# Side-chain swaps in a nanobody against a response regulator

The target was a response regulator from Halobacteria, possibly a single domain of it.

Target sequence: MSSGDLFVIDDNPGDIRFIEEAFSVSELSLTIHTVNTQDEALDLIHQRNEHEDTPRPDVALLDWRLSQTTGKEILDAAKSVTPPLPVVVMSSSKPQVQSENAPISWADQIIEKPTDPEMYVELLRPYLTAQ

Starting nanobody, numbered sequentially along the chain: QVQLQESGGGLVQAGGSLRLSCAASGSIDSFYPMTWYRQAPGKQREWVATMTSGGRTAYASSVEGRFTLSRDNAKNTVYLQMNSLKPEDTAVYYCNLLDFFGKYWGQGTQVTVSS

Modelled complex:
């Protein structure tokens, strides 16, 4: 049974490899779409440029800190499309709400980056298997 | 900190029904996913069902159509309605809540289904 499409927005190759390994040993079959920059993430969410033909993902896993910026614009974009894209935010420290335009509390879940790879599978399974 | 209390387990004959409750207390908001797992003697813990913070539900194939999640946000409680119970459903049922820092577990409630 096909599970779905996972969108990973993270510029750390170690995180990406950790997530890919977690799902490779799981019972879920999915396509992982990875992007490293805010511009590419926005293009994927809005299905434009290189991502015009990319399938809409079932859920996004968003690293809150991307280089010198936060995931705030990405989260706002994900929640502004129809239907809104579910977003799980990950961070190495609990982020604080700084803006009313795209507050981090709009995320479906906010987690500390797991050290247990099964935690990614447990967390994301409802988004990847729900019909 | 968050504390979880399961209740509603017991002994029931095959074909019967039980409703489990998982009540969360402490520093809780309505955005945390809550998950039921079960563990039969000598077996690995098995995922049963999850309700996300937004109310989306997902079920293991072994229970789909027989088990139903619901919640009461005012009481911070998730319910697992278990119908058409089978001896294979016999296990300790645990609820789990995943917040920013990690997972919180209840003590478990025993469900025994006799033939």
């Amino acid at each position: 049974m096909s599970s779905g499409d996972l969108f990973v927005i993270d510029d750390n190759p170690g995180d990406i490899r950790f997530i890919e390994e977690a799902f490779s040993v799981s019972e879920l079959s999915l396509t992982i779409h990875t992007v490293n920059t805010q511009d590419e993430a926005l293009d994927l969410i809005h299905q434009r440029n290189e991502h015009e033909d990319t399938p809409r993902p079932d859920v996004a896993l968003l690293d809150w800190r991307l280089s010198q910026t936060t995931g705030k614009e990405i989260l706002d974009a994900a929640k502004s499309v129809t239907p809104p894209l579910p977003v799980v935010v990950m961070s190495s420290s609990k982020p604080q709400v700084q803006s009313e335009n795209a507050p981090i509390s709009w995320a479906d879940q906010i987690i500390e980056k797991p050290t247990d790879p099964e935690m990614y599978v447990e967390l994301l399974r409802p988004y990847l298997t729900a019909q | 900190q968050v504390q979880l209390q399961e209740s509603g387990g017991g002994l029931v004959q095959a074909g019967g029904s039980l409703r489990l409750s998982c009540a969360a207390s402490g520093s809780i908001d309505s955005f945390y996913p809550m998950t039921w797992y079960r563990q039969a003697p000598g077996k690995q813990r098995e995922w049963v069902a999850t309700m996300t913070s937004g109310g989306r539900t997902a079920y293991a194939s072994s229970v789909e159509g027989r088990f139903t999640l619901s919640r009461d946000n005012a009481k911070n409680t998730v319910y697992l309605q278990m119908n058409s119970l089978k001896p294979e459903d016999t296990a300790v049922y645990y609820c789990n809540l995943l917040d920013f820092f990690g997972k919180y577990w209840g003590q478990g409630t025993q469900v025994t289904v006799s033939s």

No experiments stand behind these structures or binding outcomes; all are predictions.

## P33 to F, F100 to L, F101 to Q

With P to F at position 33, F to L at position 100 and F to Q at position 101, the binder's predicted hold loosened. In the starting template, P33 in CDR1 rested on target Q109. In CDR3, F100 lay against target S93, K94 and I110 to E112, and F101 against K94. The mutant could not be placed reliably, leaving the responsible swap unknown.

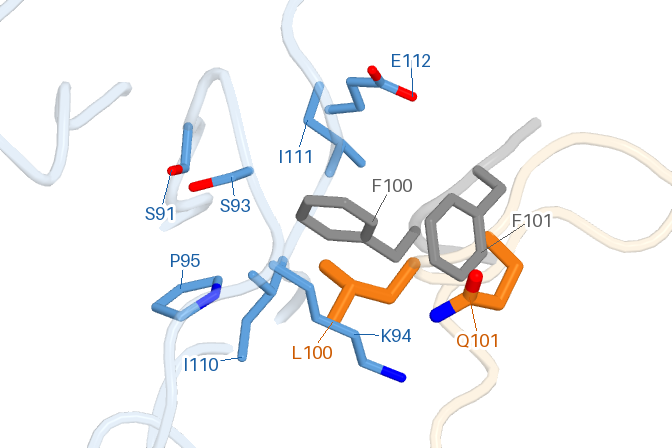
Binder F100 to L and F101 to Q are overlaid on the template's pose, with old side chains gray, new ones orange and target residues, including K94 and E112, blue. These views use one predicted model apiece and draw its polar contacts as dashes; only those that persist from model to model count as bonds in the text.

## F31 to N, S53 to V, L98 to T

Swapping F to N at position 31, S to V at position 53 and L to T at position 98 hurt predicted binding. Binder F31 had no steady partner, but S53 hydrogen-bonded to target D108's backbone and L98 met target M119 and L123. No dependable pose emerged. Losing serine's hydroxyl or bringing polar threonine to that hydrophobic patch may have contributed.

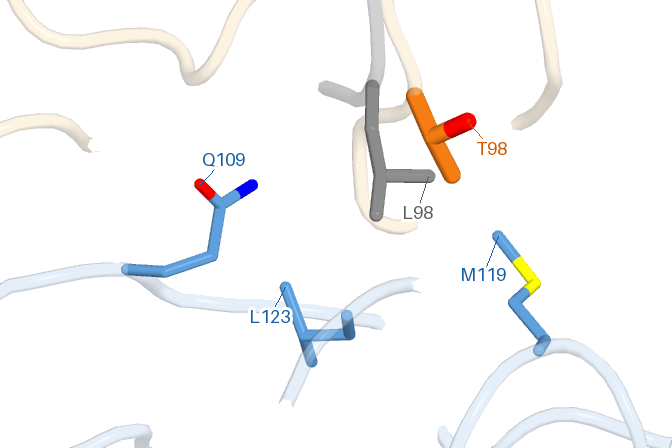
Binder L98 to T is overlaid on the template's pose beside target Q109, M119 and L123.

## P33 to A

For the mutant with P to A at position 33, predicted affinity declined. This swap alone left the pose uncertain. Proline's ring had sat against target Q109, and alanine probably gave up both contact surface and backbone rigidity.

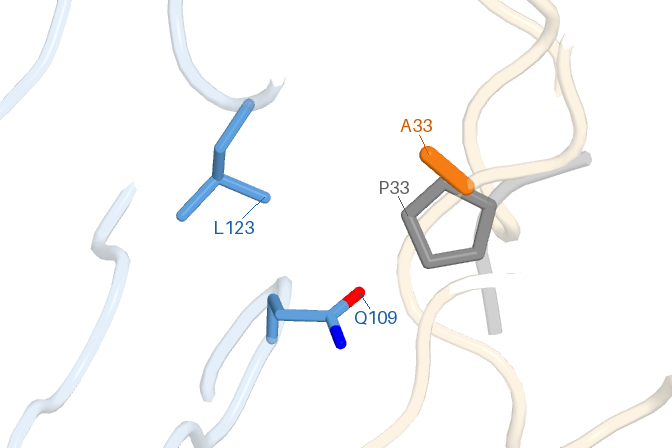
Binder P33 to A is overlaid on the template's pose near target Q109 and L123.

## P33 to S, T50 to D, F101 to H

Given P to S at position 33, T to D at position 50 and F to H at position 101, the modelled grip weakened. The original residues touched target Q109, P126 and K94, respectively; their replacements' contacts were unresolved. Burying charged aspartate against proline could be costly, though that swap was not isolated.

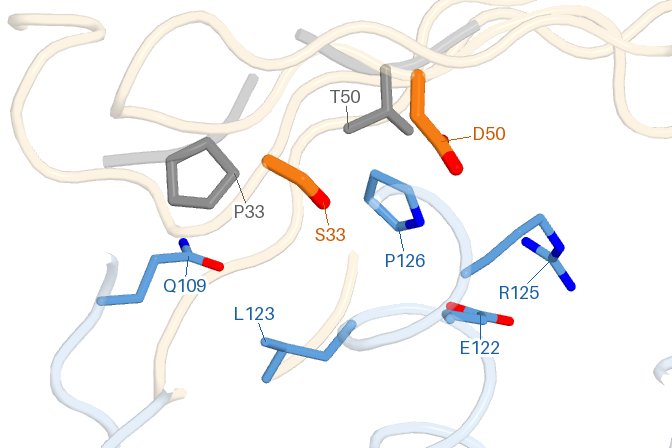
Binder T50 to D and P33 to S appear with target Q109, R125 and P126.

## L98 to S, F100 to Y, G102 to L

Binding was computed for L to S at position 98, F to Y at position 100 and G to L at position 102, which together hurt it. Without a trustworthy pose, the reasons were tentative. Serine offered less hydrophobic surface to target M119 and L123, while leucine added bulk where binder G102 had grazed M119.

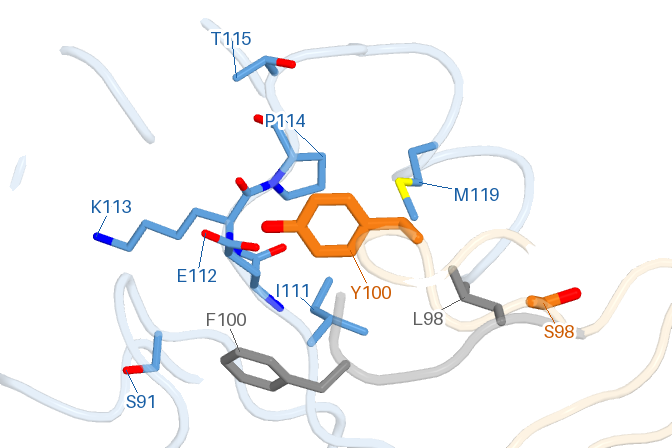
Binder F100 to Y and L98 to S are overlaid on the template's pose near target I111, E112 and M119.

## S53 to G, F100 to Y

For S to G at position 53 with F to Y at position 100, expected affinity fell. The complex was not convincingly modelled. Glycine lacked a hydroxyl to offer target D108, and tyrosine added one to a ring already surrounded by target residues, including I110 and I111. Either could have mattered.

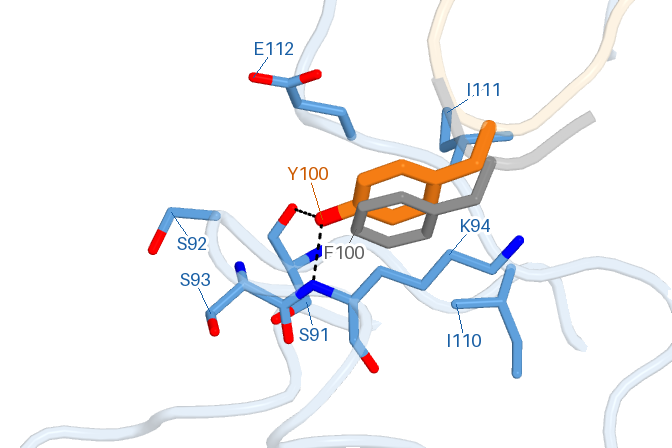
Binder F100 to Y appears among target S93, K94, I110, I111 and E112.

## P33 to E, L98 to G, D99 to E

With P to E at position 33, L to G at position 98 and D to E at position 99, the predicted hold slackened. Binder D99 had only brushed target Q109 and I111, so losing the fuller contacts of P33 and L98 seemed the likelier cause. No reliable placement was available to check this.

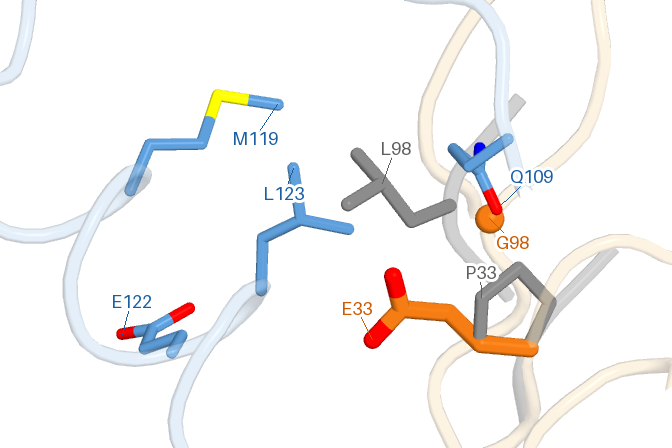
Binder P33 to E and L98 to G are overlaid on the template's pose beside target Q109, M119 and L123.

## P33 to R

Binding was modelled for P to R at position 33, which weakened it. Long, charged arginine replaced the compact ring against target Q109, and no clear pose remained. Since small alanine had also fared worse, proline's shape or stiffness probably mattered more than size alone.

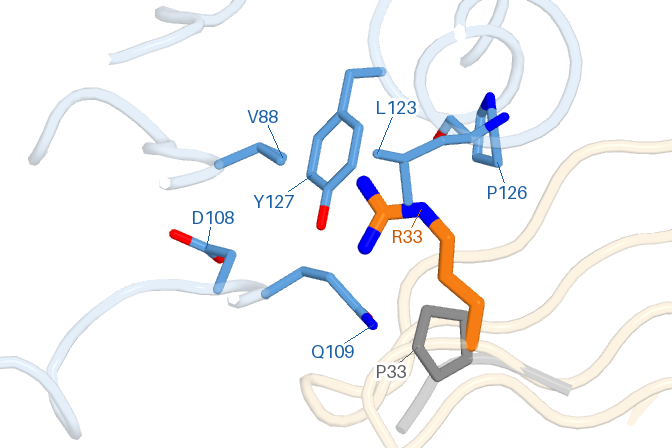
Binder P33 to R is overlaid on the template's pose near target D108, Q109 and Y127.

## T52 to I, F100 to W

For T to I at position 52 with F to W at position 100, computed affinity dropped. Binder T52 had leaned on target P126 and Y127, and F100 had paired its backbone with that of target E112. Either larger side chain might have disturbed the fit, but the new arrangement was uncertain.

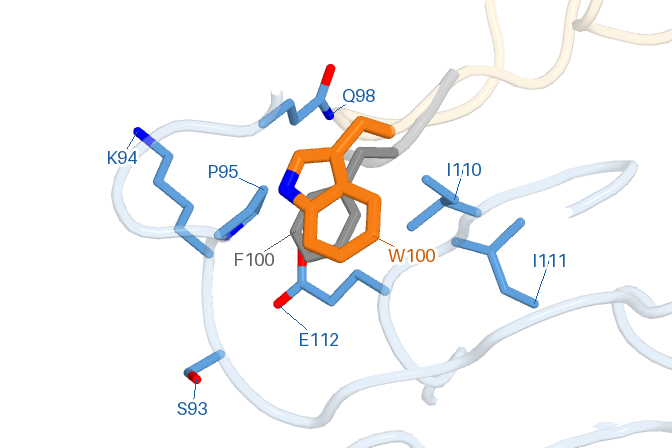
Binder F100 to W appears with target K94, P95, I110 and E112.

## T57 to I

Provided T to I at position 57 was present, the predicted hold tightened greatly. This CDR2 threonine had no steady contact, and isoleucine only skimmed target Q131. Nearby, however, binder S53 gained a hydrogen bond to target Q109, and binder R56 gained one to target P126's backbone. Isoleucine may have helped indirectly by settling the loop. This mutant became the template.

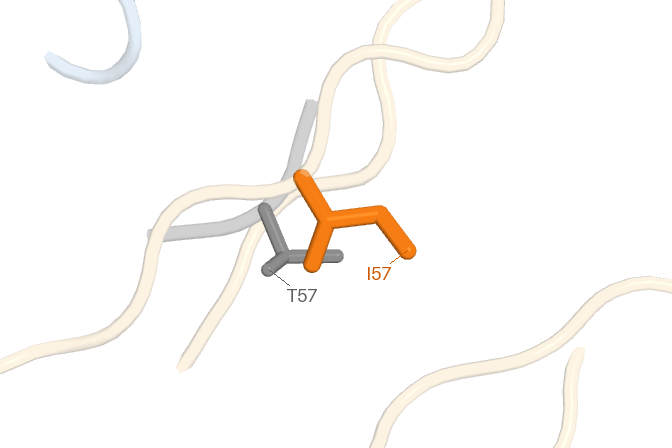
Binder T57 to I appears with no target residue close enough to draw.

## S53 to Y, L98 to V

Swapping S to Y at position 53 and L to V at position 98 hurt predicted binding severely. No credible pose remained. Tyrosine may have been too bulky where serine hydrogen-bonded to target D108 and Q109, while valine had less reach toward target M119 and L123.

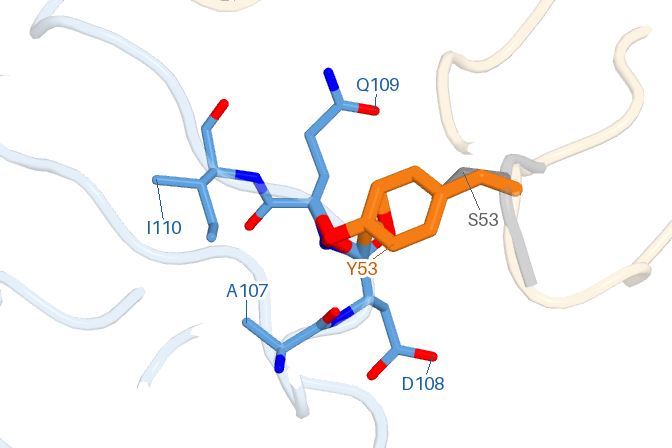
Binder S53 to Y appears beside target A107, D108, Q109 and I110.

## L98 to I, F101 to M, G102 to E

For L to I at position 98, F to M at position 101 and G to E at position 102, predicted affinity improved. Binder M101 settled against target E112, which F101 had only brushed. Binder I98 stayed hydrophobic but touched target M119 and L123 more lightly and lacked leucine's backbone hydrogen bond to Q109. Binder E102, like glycine, grazed M119. These mixed changes did not explain the gain. All three swaps entered the template.

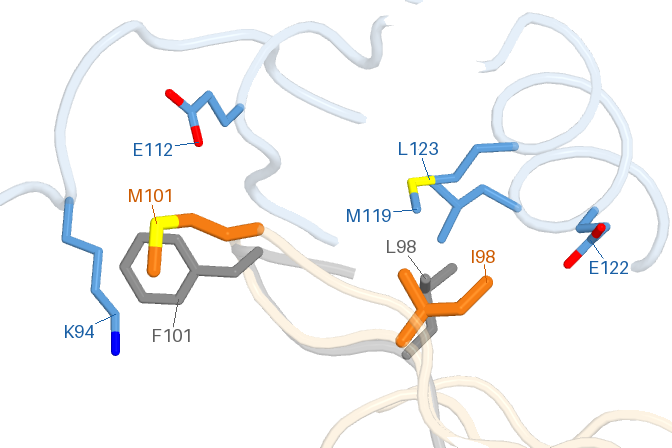
Binder L98 to I and F101 to M appear with target K94, E112, M119 and L123.

## F31 to I, M101 to F

With F to I at position 31 and M to F at position 101, the modelled grip tightened. Position 31 still had no steady partner. The restored F101 traded target E112 for K94, whose long hydrocarbon stem can support an aromatic ring. Elsewhere, binder Y37 gained a hydrogen bond to target E122, and binder F100 reached target S91. Neither swap could be credited alone, and both were carried forward.

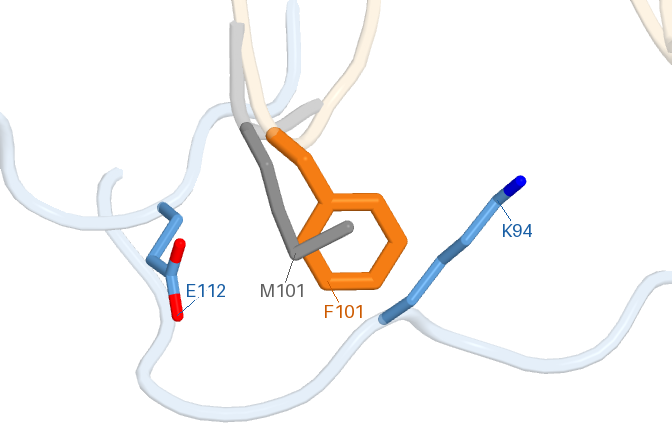
Binder M101 to F appears beside target K94 and E112.

## P33 to A on the updated template

Binding was computed again for P to A at position 33, which hurt it greatly. Alanine lost proline's contact with target Q109 and scarcely reached L123. Binder Y32 gained contacts with target Q109, I111 and E112, but binder Y37 lost target E122, and binder F100 lost target S91 and I110. Proline thus seemed to organize the wider interface.

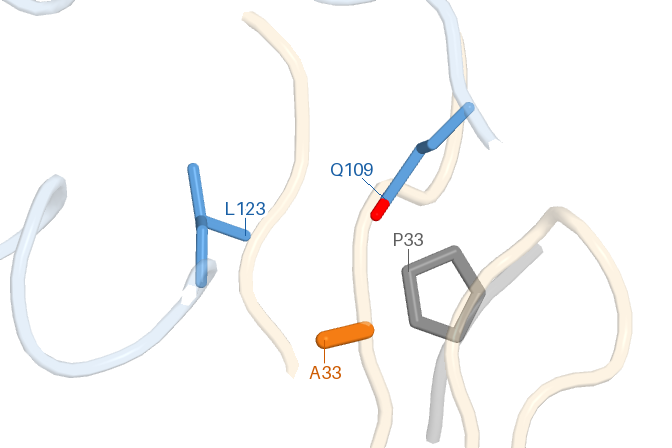
Binder P33 to A appears with target Q109 and L123.

## S53 to P, Y59 to F, I98 to V

For S to P at position 53, Y to F at position 59 and I to V at position 98, predicted affinity declined sharply. Proline rested on target Q109, whereas serine had by now only grazed D108. Binder F59 brushed target T129 and lacked Y59's backbone hydrogen bond to target Q131. Valine kept target M119 and L123.

Elsewhere, binder K103 shifted its packing from target E122 to M119, while binder Y37 and W47 lost target E122 and T129, respectively. These scattered losses suggested a shifted fit that could not be assigned to one swap.

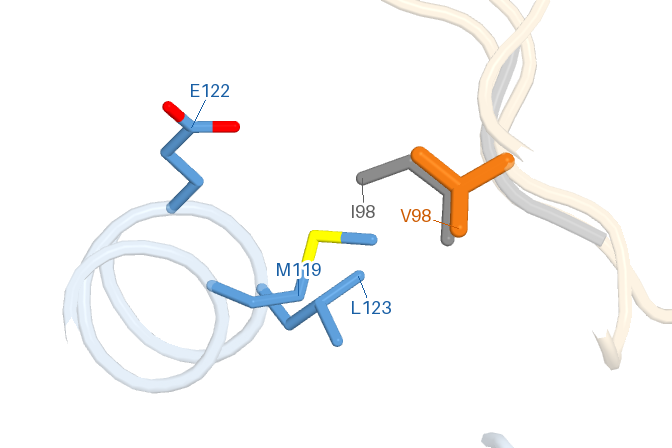
Binder I98 to V appears beside target M119, E122 and L123.

## The resulting design

The best design, predicted to bind far better than the start, carried F to I at position 31, T to I at position 57, L to I at position 98 and G to E at position 102.

Final sequence: QVQLQESGGGLVQAGGSLRLSCAASGSIDSIYPMTWYRQAPGKQREWVATMTSGGRIAYASSVEGRFTLSRDNAKNTVYLQMNSLKPEDTAVYYCNLIDFFEKYWGQGTQVTVSS

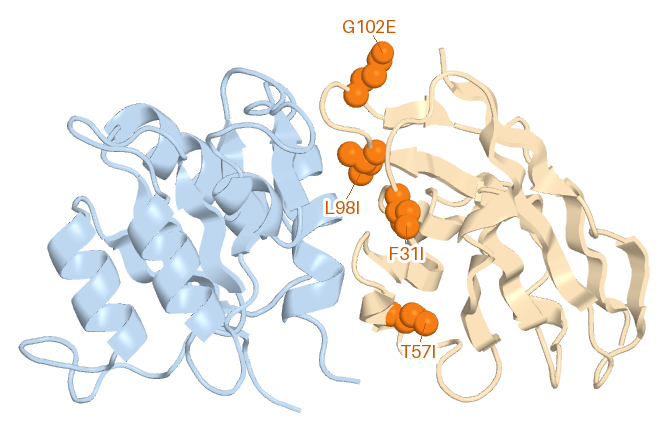
The final complex shows the target in pale blue, the binder in pale orange and side chains changed from the start as orange spheres.

## What this target wants from a binder

Along the target's Q109 to E112 strand and K94 loop, the predictions favored a rigid proline at binder position 33 and phenylalanines at 100 and 101, with binder D29 forming a salt bridge to K94. On the helical face, they favored hydrophobic isoleucine or leucine at 98 against target M119 and L123, with binder Y37 and positively charged K103 engaging target E122.

Compact binder T50, T52 and A58 covered target P126, flanked by binder W47 on target R125 and binder R56 on target Y127. Isoleucine at 57 gave the only gain traceable to one swap, despite little direct contact.

The predictions argued most directly against replacing P33. More tentatively, because these swaps came in combinations, they disfavored replacing binder S53 or F100, or putting a smaller or polar residue at 98.